# Nanobody variants against a Negativicutes helix-turn-helix protein

The nanobody covers a mostly helical surface of a helix-turn-helix conjugative transposon-like domain-containing protein from Negativicutes, where a short, partly acidic turn lies beside a nonpolar patch. All structures and binding outcomes described here are computed, not measured.

Target sequence: MRKKENAKLRKSKWKRSLLPHEVILAAVRGEEPALRQVLTYYERYITRLASKELYDRYGNLYTCVDHELKTELQNKLIAGVLKFRTM

Starting nanobody: EVQLVESGGGVVQPGGSLRLSCAASGFTFSDYRMHWVRQAPGKGPEWVSSIYVLISIKLYADSVKGRFTISRDNSKNTLYLQMNSLRPEDTALYYCARTPVNSSGRGDDPRYFDYSSQGTLVTVSS

Modelled complex:
Amino acid sequence: MRKKENAKLRKSKWKRSLLPHEVILAAVRGEEPALRQVLTYYERYITRLASKELYDRYGNLYTCVDHELKTELQNKLIAGVLKFRTM
Amino acid sequence: EVQLVESGGGVVQPGGSLRLSCAASGFTFSDYRMHWVRQAPGKGPEWVSSIYVLISIKLYADSVKGRFTISRDNSKNTLYLQMNSLRPEDTALYYCARTPVNSSGRGDDPRYFDYSSQGTLVTVSS
């Protein structure tokens, strides 16, 4: 059940999350609209990596985003894209 | 007509700080990705930093990370480079360059700079 559900989720995410080939090429070339699409594509993943779970005094769970870490992760993503050489 | 005019260069001791400015005129500043490039005596150009427009991204060469901070003020049409903890190897002619936001252009590839300034000299020496 869980394994099948995870495989389906990964398959659905991979298919639905694929960036168009032309967007990938434009992002590698440094075009900002394409780089913005890359950032949007990874938004949820980056936000999750930059998030912490905190409890209040009543035991309620809250998710808090570390915005400095989020910015650093976005910078690293874009730096990585720009290091990729297809030409 | 397009102009990029730098200021803030000079002589500073090792460990010191300088702030470079690059004043833009003759174009819509907010449509351009901006870059700092330096050229040490007898060496080729070295990309230093870039600041993006449509995305809130700032990129730095490994040699300056943690010491230099790029910023821009679109209301003043001005690009800045705050240089801290300066070293003798930072001695160079520093100039700014632009790339259209929709254009191809890596920060380290001057083929995509459609305009570059004359430069301001920074000397780090005792």

Numbering is sequential along each chain and follows no antibody scheme. The target's turn spans roughly R29 to E32, and the patch includes L35, L39, I78 and L82. Each variant is made from, and compared with, the best design so far, called the template.

## Contacts across the binding face

The first variant combines L54->F and R106->Y. Binder L54 rests against target E32 and P33, while R106 hydrogen-bonds to the target backbone at V28, L82 and F84. The variant is a poorer predicted binder. It has no reliable modelled pose, and neither edit can be singled out.

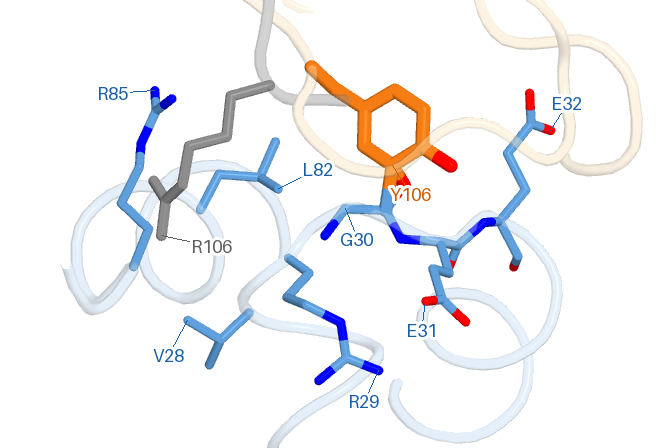
R106->Y is shown near target V28, L82 and R85, with the old side chain gray, the new one orange and target residues blue. Here and below, any dashes link polar atoms that lie close in one sampled model; a bond that most other predictions lack is treated as absent in the text.

R33->Q removes a salt bridge to target E32, and the accompanying I57->L alters a residue touching target L39, Q74, N75 and I78. Predicted affinity decreases. The binder cannot be placed with confidence, and loss of the charge pair is one possible cause.

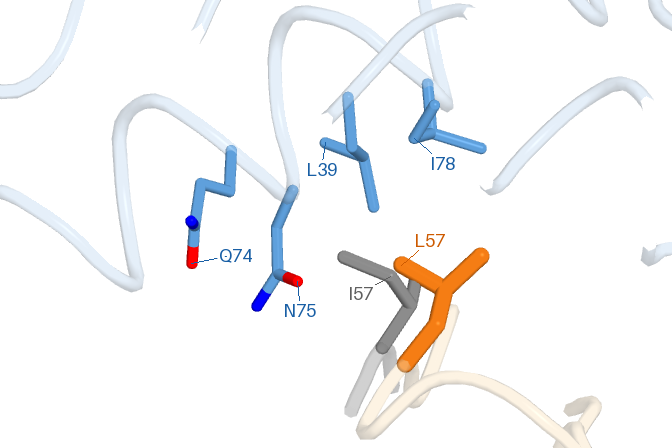
I57->L is shown with target L39, Q74, N75 and I78.

Y112->F removes a hydroxyl from a residue with no lasting target contact. The edit is predicted to be tolerated but is not kept. Phenylalanine also stays out of the interface, which probably explains the unchanged result.

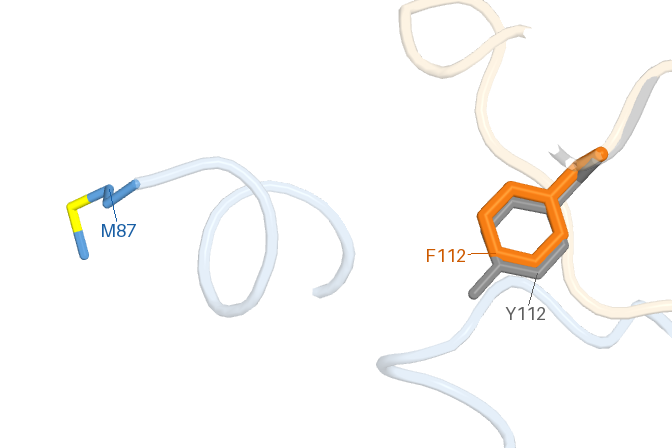
Y112->F is shown with target M87.

I55->M replaces a side chain lying against target L35, R36 and L39, while S56->T changes one that grazes target N75. The calculation disfavors the pair. No dependable pose emerges, though flexible methionine may fit the patch less well than branched isoleucine.

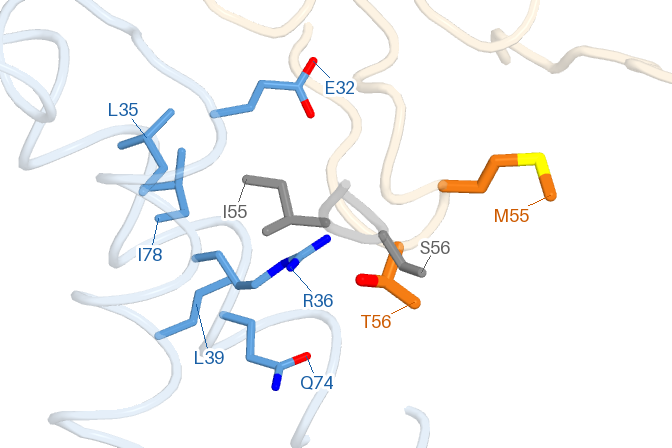
I55->M and S56->T are laid onto the earlier pose near target L35, R36 and L39.

## The edge of the turn

S104->G removes a side chain that touches target R29 and hydrogen-bonds to target E31. Predicted affinity increases, and this variant becomes the template. Glycine only brushes the turn, binder L59 leaves target A79, and R106 loses its bonds to target V28 and L82. The contacts do not explain the gain, which may reflect glycine's backbone freedom.

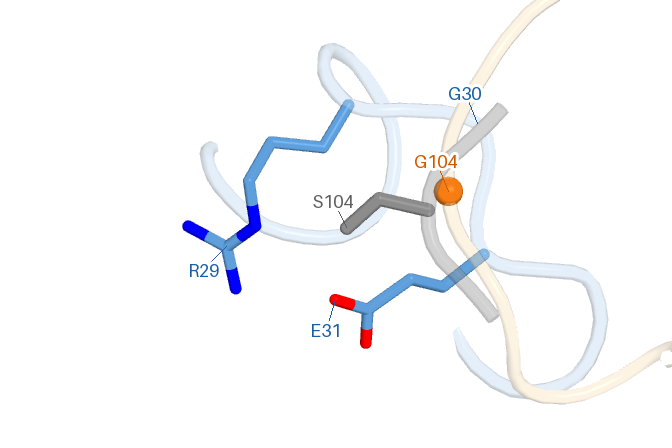
S104->G is shown beside target R29, G30 and E31.

## The nonpolar patch and its rim

I55->S puts a small polar residue where isoleucine meets target L35, R36, L39 and I78. The variant is predicted to bind far more weakly. No convincing complex forms in the model, probably because serine cannot cover this nonpolar surface.

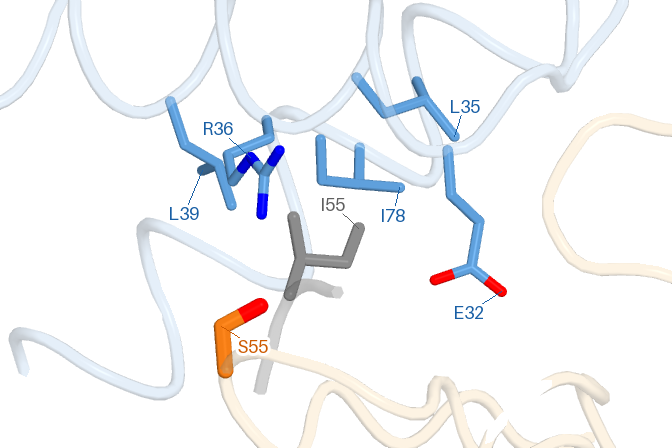
I55->S is laid onto the earlier pose near target L35, R36, L39 and I78.

Y52->L replaces a ring touching target E32 and L35, and I55->L reshapes the side chain on the patch. Together they are predicted to be damaging. L52 loses target L35, L55 loses target I78, and binder I57 loses target L39, suggesting looser packing overall.

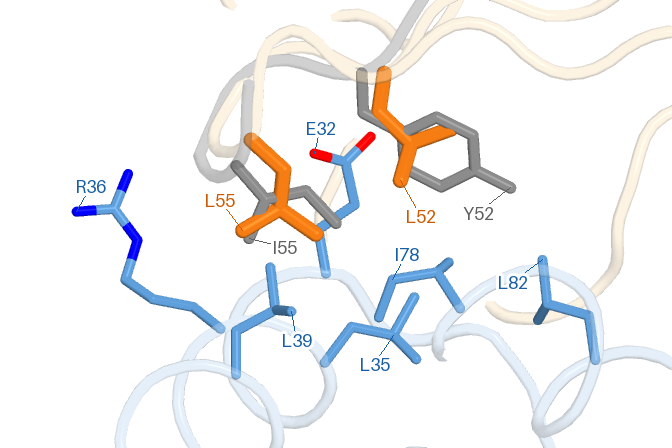
Y52->L and I55->L are shown with target E32, L35, L39 and I78.

I57->L, at the contact with target L39, Q74, N75 and I78, is next paired with G104->S, where glycine skims the turn. The result is a poorer predicted binder. Serine regains its earlier contacts, L57 keeps only target N75 and I78, and binder Y52 loses target L35. Both the reversal at 104 and the thinner packing may contribute.

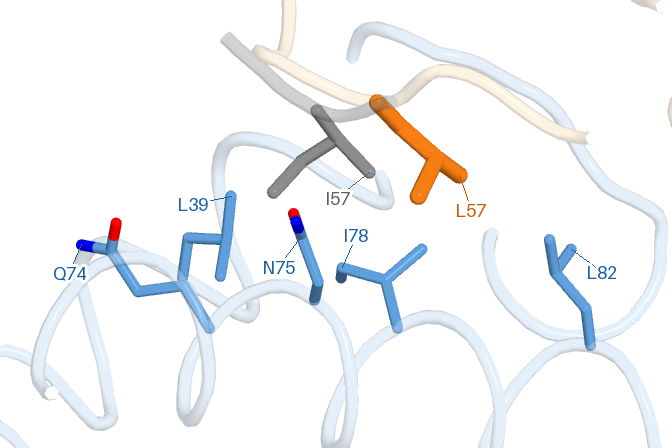
I57->L is shown among target L39, Q74, N75, I78 and L82.

Y52->F alters the ring on target E32 and L35, while N102->G trims a residue lightly touching target E31 and P33. Predicted affinity is essentially unchanged, so the template stays. F52 additionally reaches target L82, and binder L59 and R106 regain contacts, but these additions bring no net advantage.

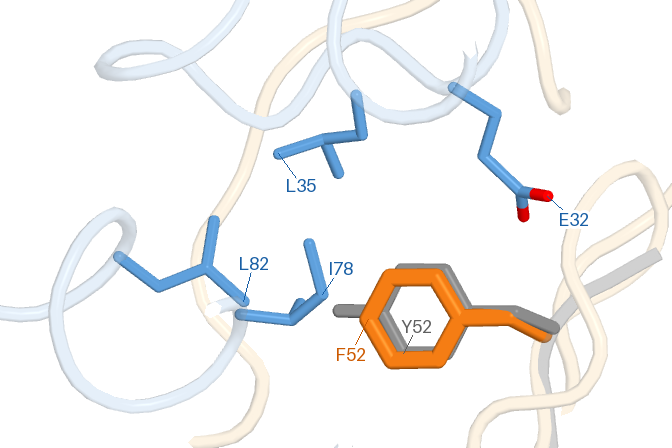
Y52->F is shown with target E32, L35, I78 and L82.

L54->F alone enlarges a residue that sits against target E32, P33 and R36 and bonds to E32 through its backbone. The edit is predicted to be severely damaging. The pose becomes uncertain, plausibly because the ring is too bulky for this site.

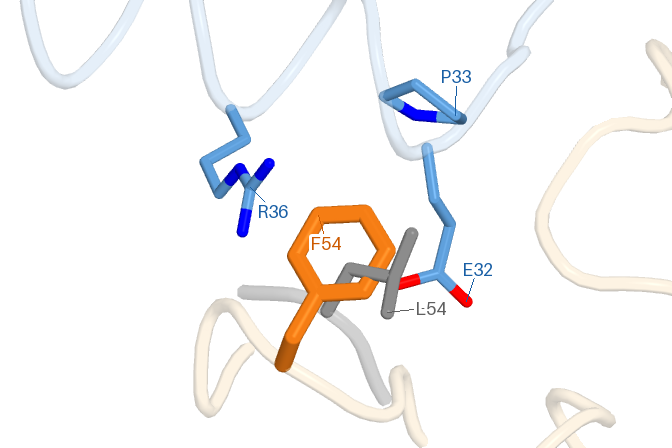
L54->F is shown beside target E32, P33 and R36.

Y52->G removes the ring from target E32 and L35, and L54->V shortens the side chain on target E32, P33 and R36. Predicted affinity decreases sharply. The calculation finds no reliable pose, probably because too much packing surface is lost.

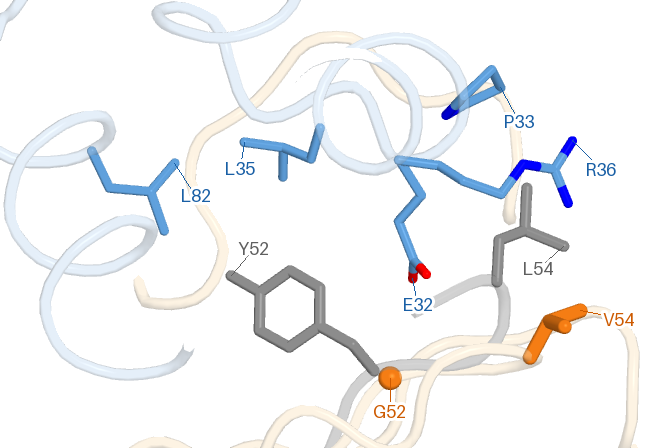
Y52->G and L54->V are laid onto the earlier pose near target E32, P33, L35 and R36.

Y52->R exchanges that same ring for a flexible, positively charged side chain. The calculation strongly disfavors it and yields no trustworthy complex. Although target E32 is acidic, the neighboring leucines appear to suit a nonpolar ring better than a charge.

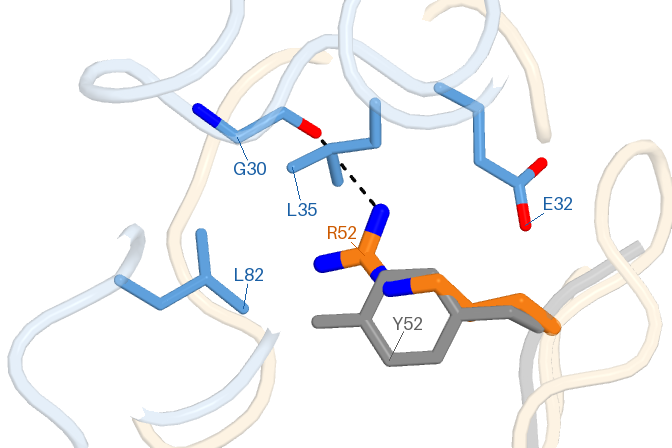
Y52->R is shown with target G30, E32, L35 and L82.

I57->Y introduces a ring where isoleucine meets target L39, Q74, N75 and I78, and S103->K changes a residue grazing target G30 and E31. The variant is predicted to bind more tightly and becomes the template. Y57 trades target L39 and Q74 for L82, while K103 remains peripheral. The ring may cover the helix better, or lysine may complement the acidic turn, but the effects are not separated.

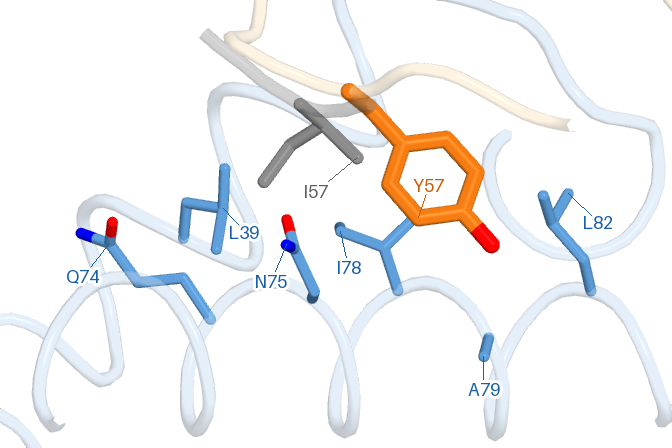
I57->Y is shown with target L39, N75, I78, A79 and L82.

Y52->F is now combined with V53->S. In this template Y52 lies against only target E32, to which the V53 backbone also bonds. The variant is a better predicted binder, and both edits carry forward. F52 adds target L35 and L82, and S53 keeps the backbone bond. Better nonpolar packing is plausible, but Y52->F gives no gain alongside N102->G, so serine or the new surroundings may matter.

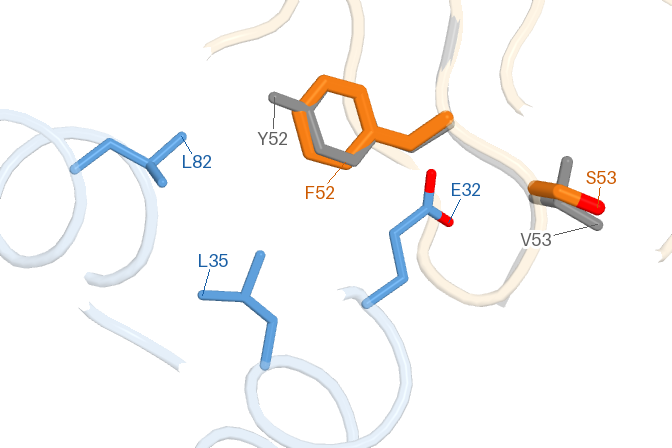
Y52->F and V53->S are shown near target E32, L35 and L82.

I55->Y enlarges the residue on target L35, R36, L39 and I78, while G105->F adds a ring where the binder backbone bonds to target R29. Predicted affinity decreases. Y55 touches only target L39 and Q74, and binder L54 shifts from target P33 onto the patch. F105 keeps its bond and adds one to target R85. The rearrangement suggests that tyrosine fits poorly in isoleucine's place, although either edit could be responsible.

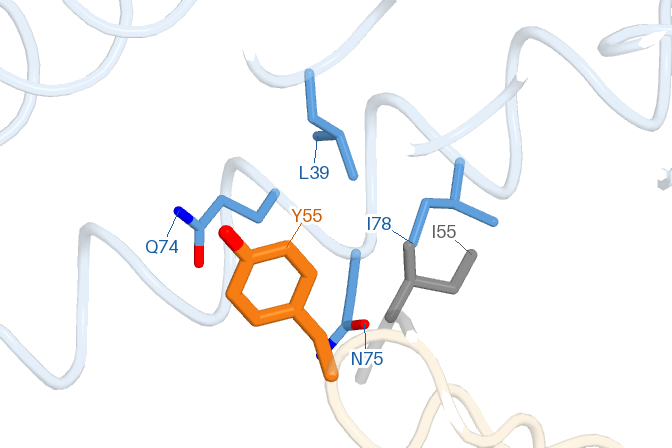
I55->Y is shown near target L39 and Q74, with the old binder laid onto the new pose.

## The loops around the turn

F52->H changes the ring contacting target E32, L35 and L82, and G104->I replaces the glycine skimming the turn. This variant is a much poorer predicted binder, with no well-defined pose. Histidine may be too polar for the leucines, and isoleucine may restrict the binder loop.

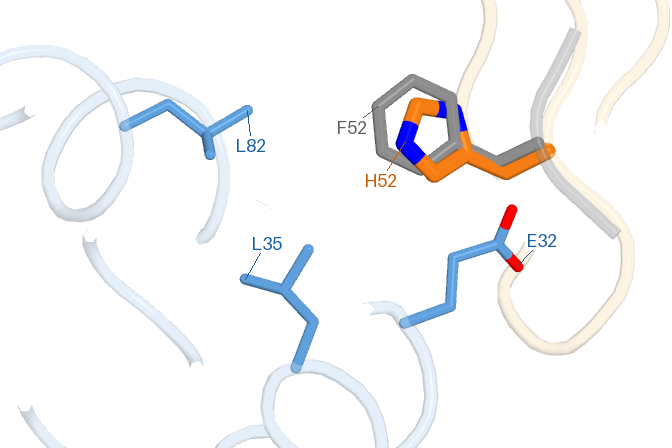
F52->H is shown with target E32, L35 and L82.

P100->N alters a residue without steady target contact, while V101->P replaces one that touches target E32 and shares a backbone hydrogen bond with it. The pair is disfavored by the calculation. N100 stays clear and P101 retains the modelled contacts, while binder L54 loses target R36 and S53 gains a bond to target E32. These mixed changes offer no clear explanation.

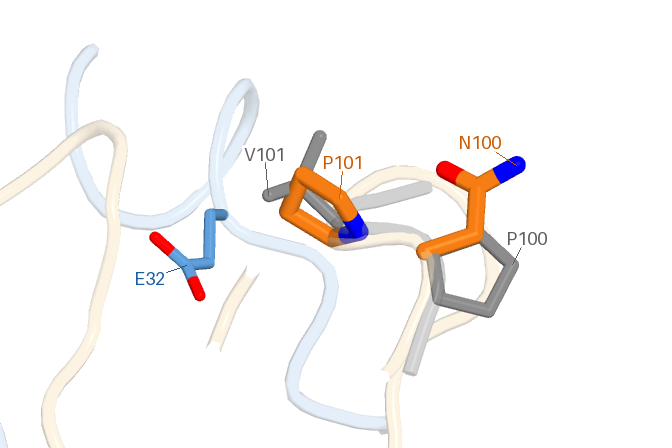
P100->N and V101->P are shown beside target E32.

S53->Y enlarges a residue whose backbone bonds to target E32. It comes with R106->Y, where arginine bonds to the target L82 backbone, touches K83 and lies near the like-charged R85. The variant is predicted to bind more weakly. Y53 adds packing against target E32, but Y106 makes only glancing contact, and binder V101 and G105 lose their backbone bonds to the turn. New bonds from binder I55 and Y112 apparently do not compensate.

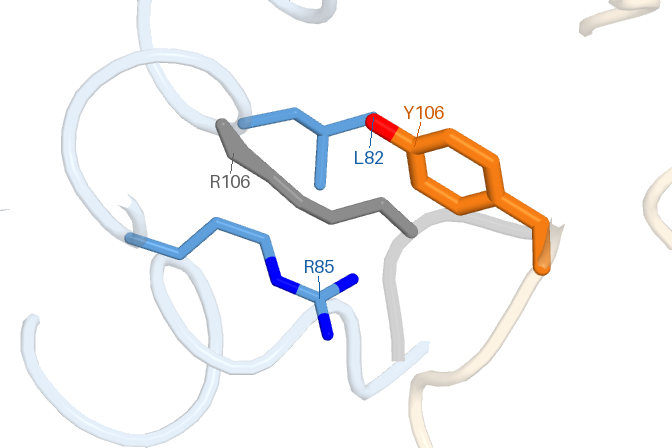
R106->Y is shown near target L82 and R85, with the old binder laid onto the new pose.

V101->M lengthens the side chain against target E32, and K103->N removes a positive charge that just reaches target E31. The pair is predicted to be damaging. M101 preserves valine's contacts, N103 makes no steady contact, and binder N102 now meets target P33. The contacts leave the result unexplained, though weaker attraction to the acidic turn is possible.

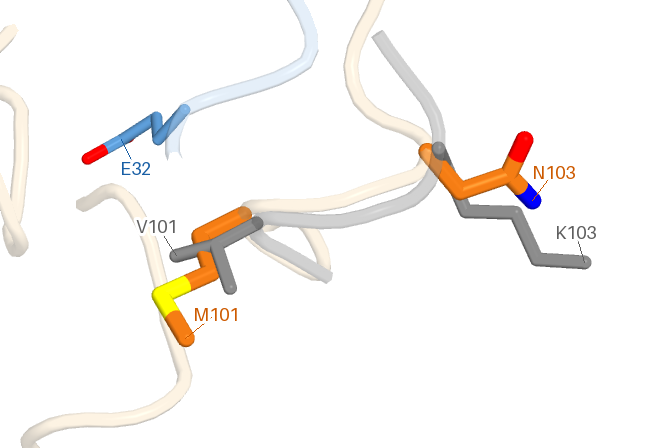
V101->M and K103->N are shown near target E32.

## The interface as a whole

The best design carries Y52->F, V53->S, I57->Y, S103->K and S104->G. It is a far better predicted binder than the start, and its interface is modelled with moderate confidence.

Final nanobody: EVQLVESGGGVVQPGGSLRLSCAASGFTFSDYRMHWVRQAPGKGPEWVSSIFSLISYKLYADSVKGRFTISRDNSKNTLYLQMNSLRPEDTALYYCARTPVNKGGRGDDPRYFDYSSQGTLVTVSS

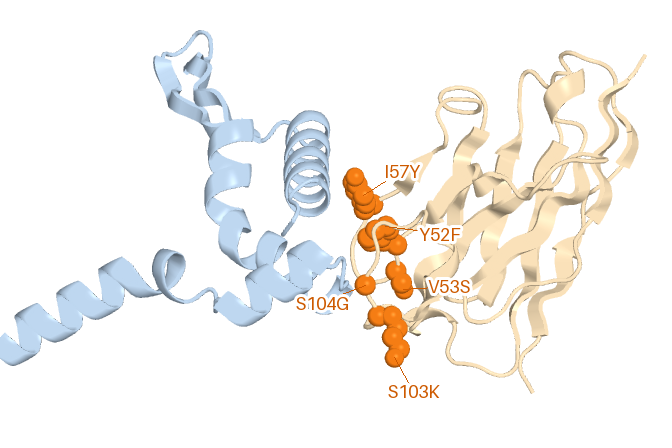
The whole final complex is shown with the target pale blue, the binder pale orange and side chains that differ from the start as orange spheres.

The predictions favor a binder that surrounds target E32 and covers the adjacent nonpolar patch. Binder R33 supplies a salt bridge to E32, and the backbones of S53, L54 and V101 hydrogen-bond to it. Binder G105 and R106 hold the target backbone at R29 and L82, respectively.

On the patch and its rim, the favored binder has a largely nonpolar aromatic ring at 52, leucine at 54 and isoleucine at 55. Beside the turn, glycine at 104 is advantageous on its own, whereas Y57 with K103, and F52 with S53, are supported only as pairs.

The calculations argue most clearly against arginine at 52, a bulky ring at 54 and a small polar residue at 55. Replacing binder R33, V101 or R106 is also disfavored, although only in combination with other edits. Across this surface, side-chain fit appears to matter more to predicted affinity than simply adding contacts.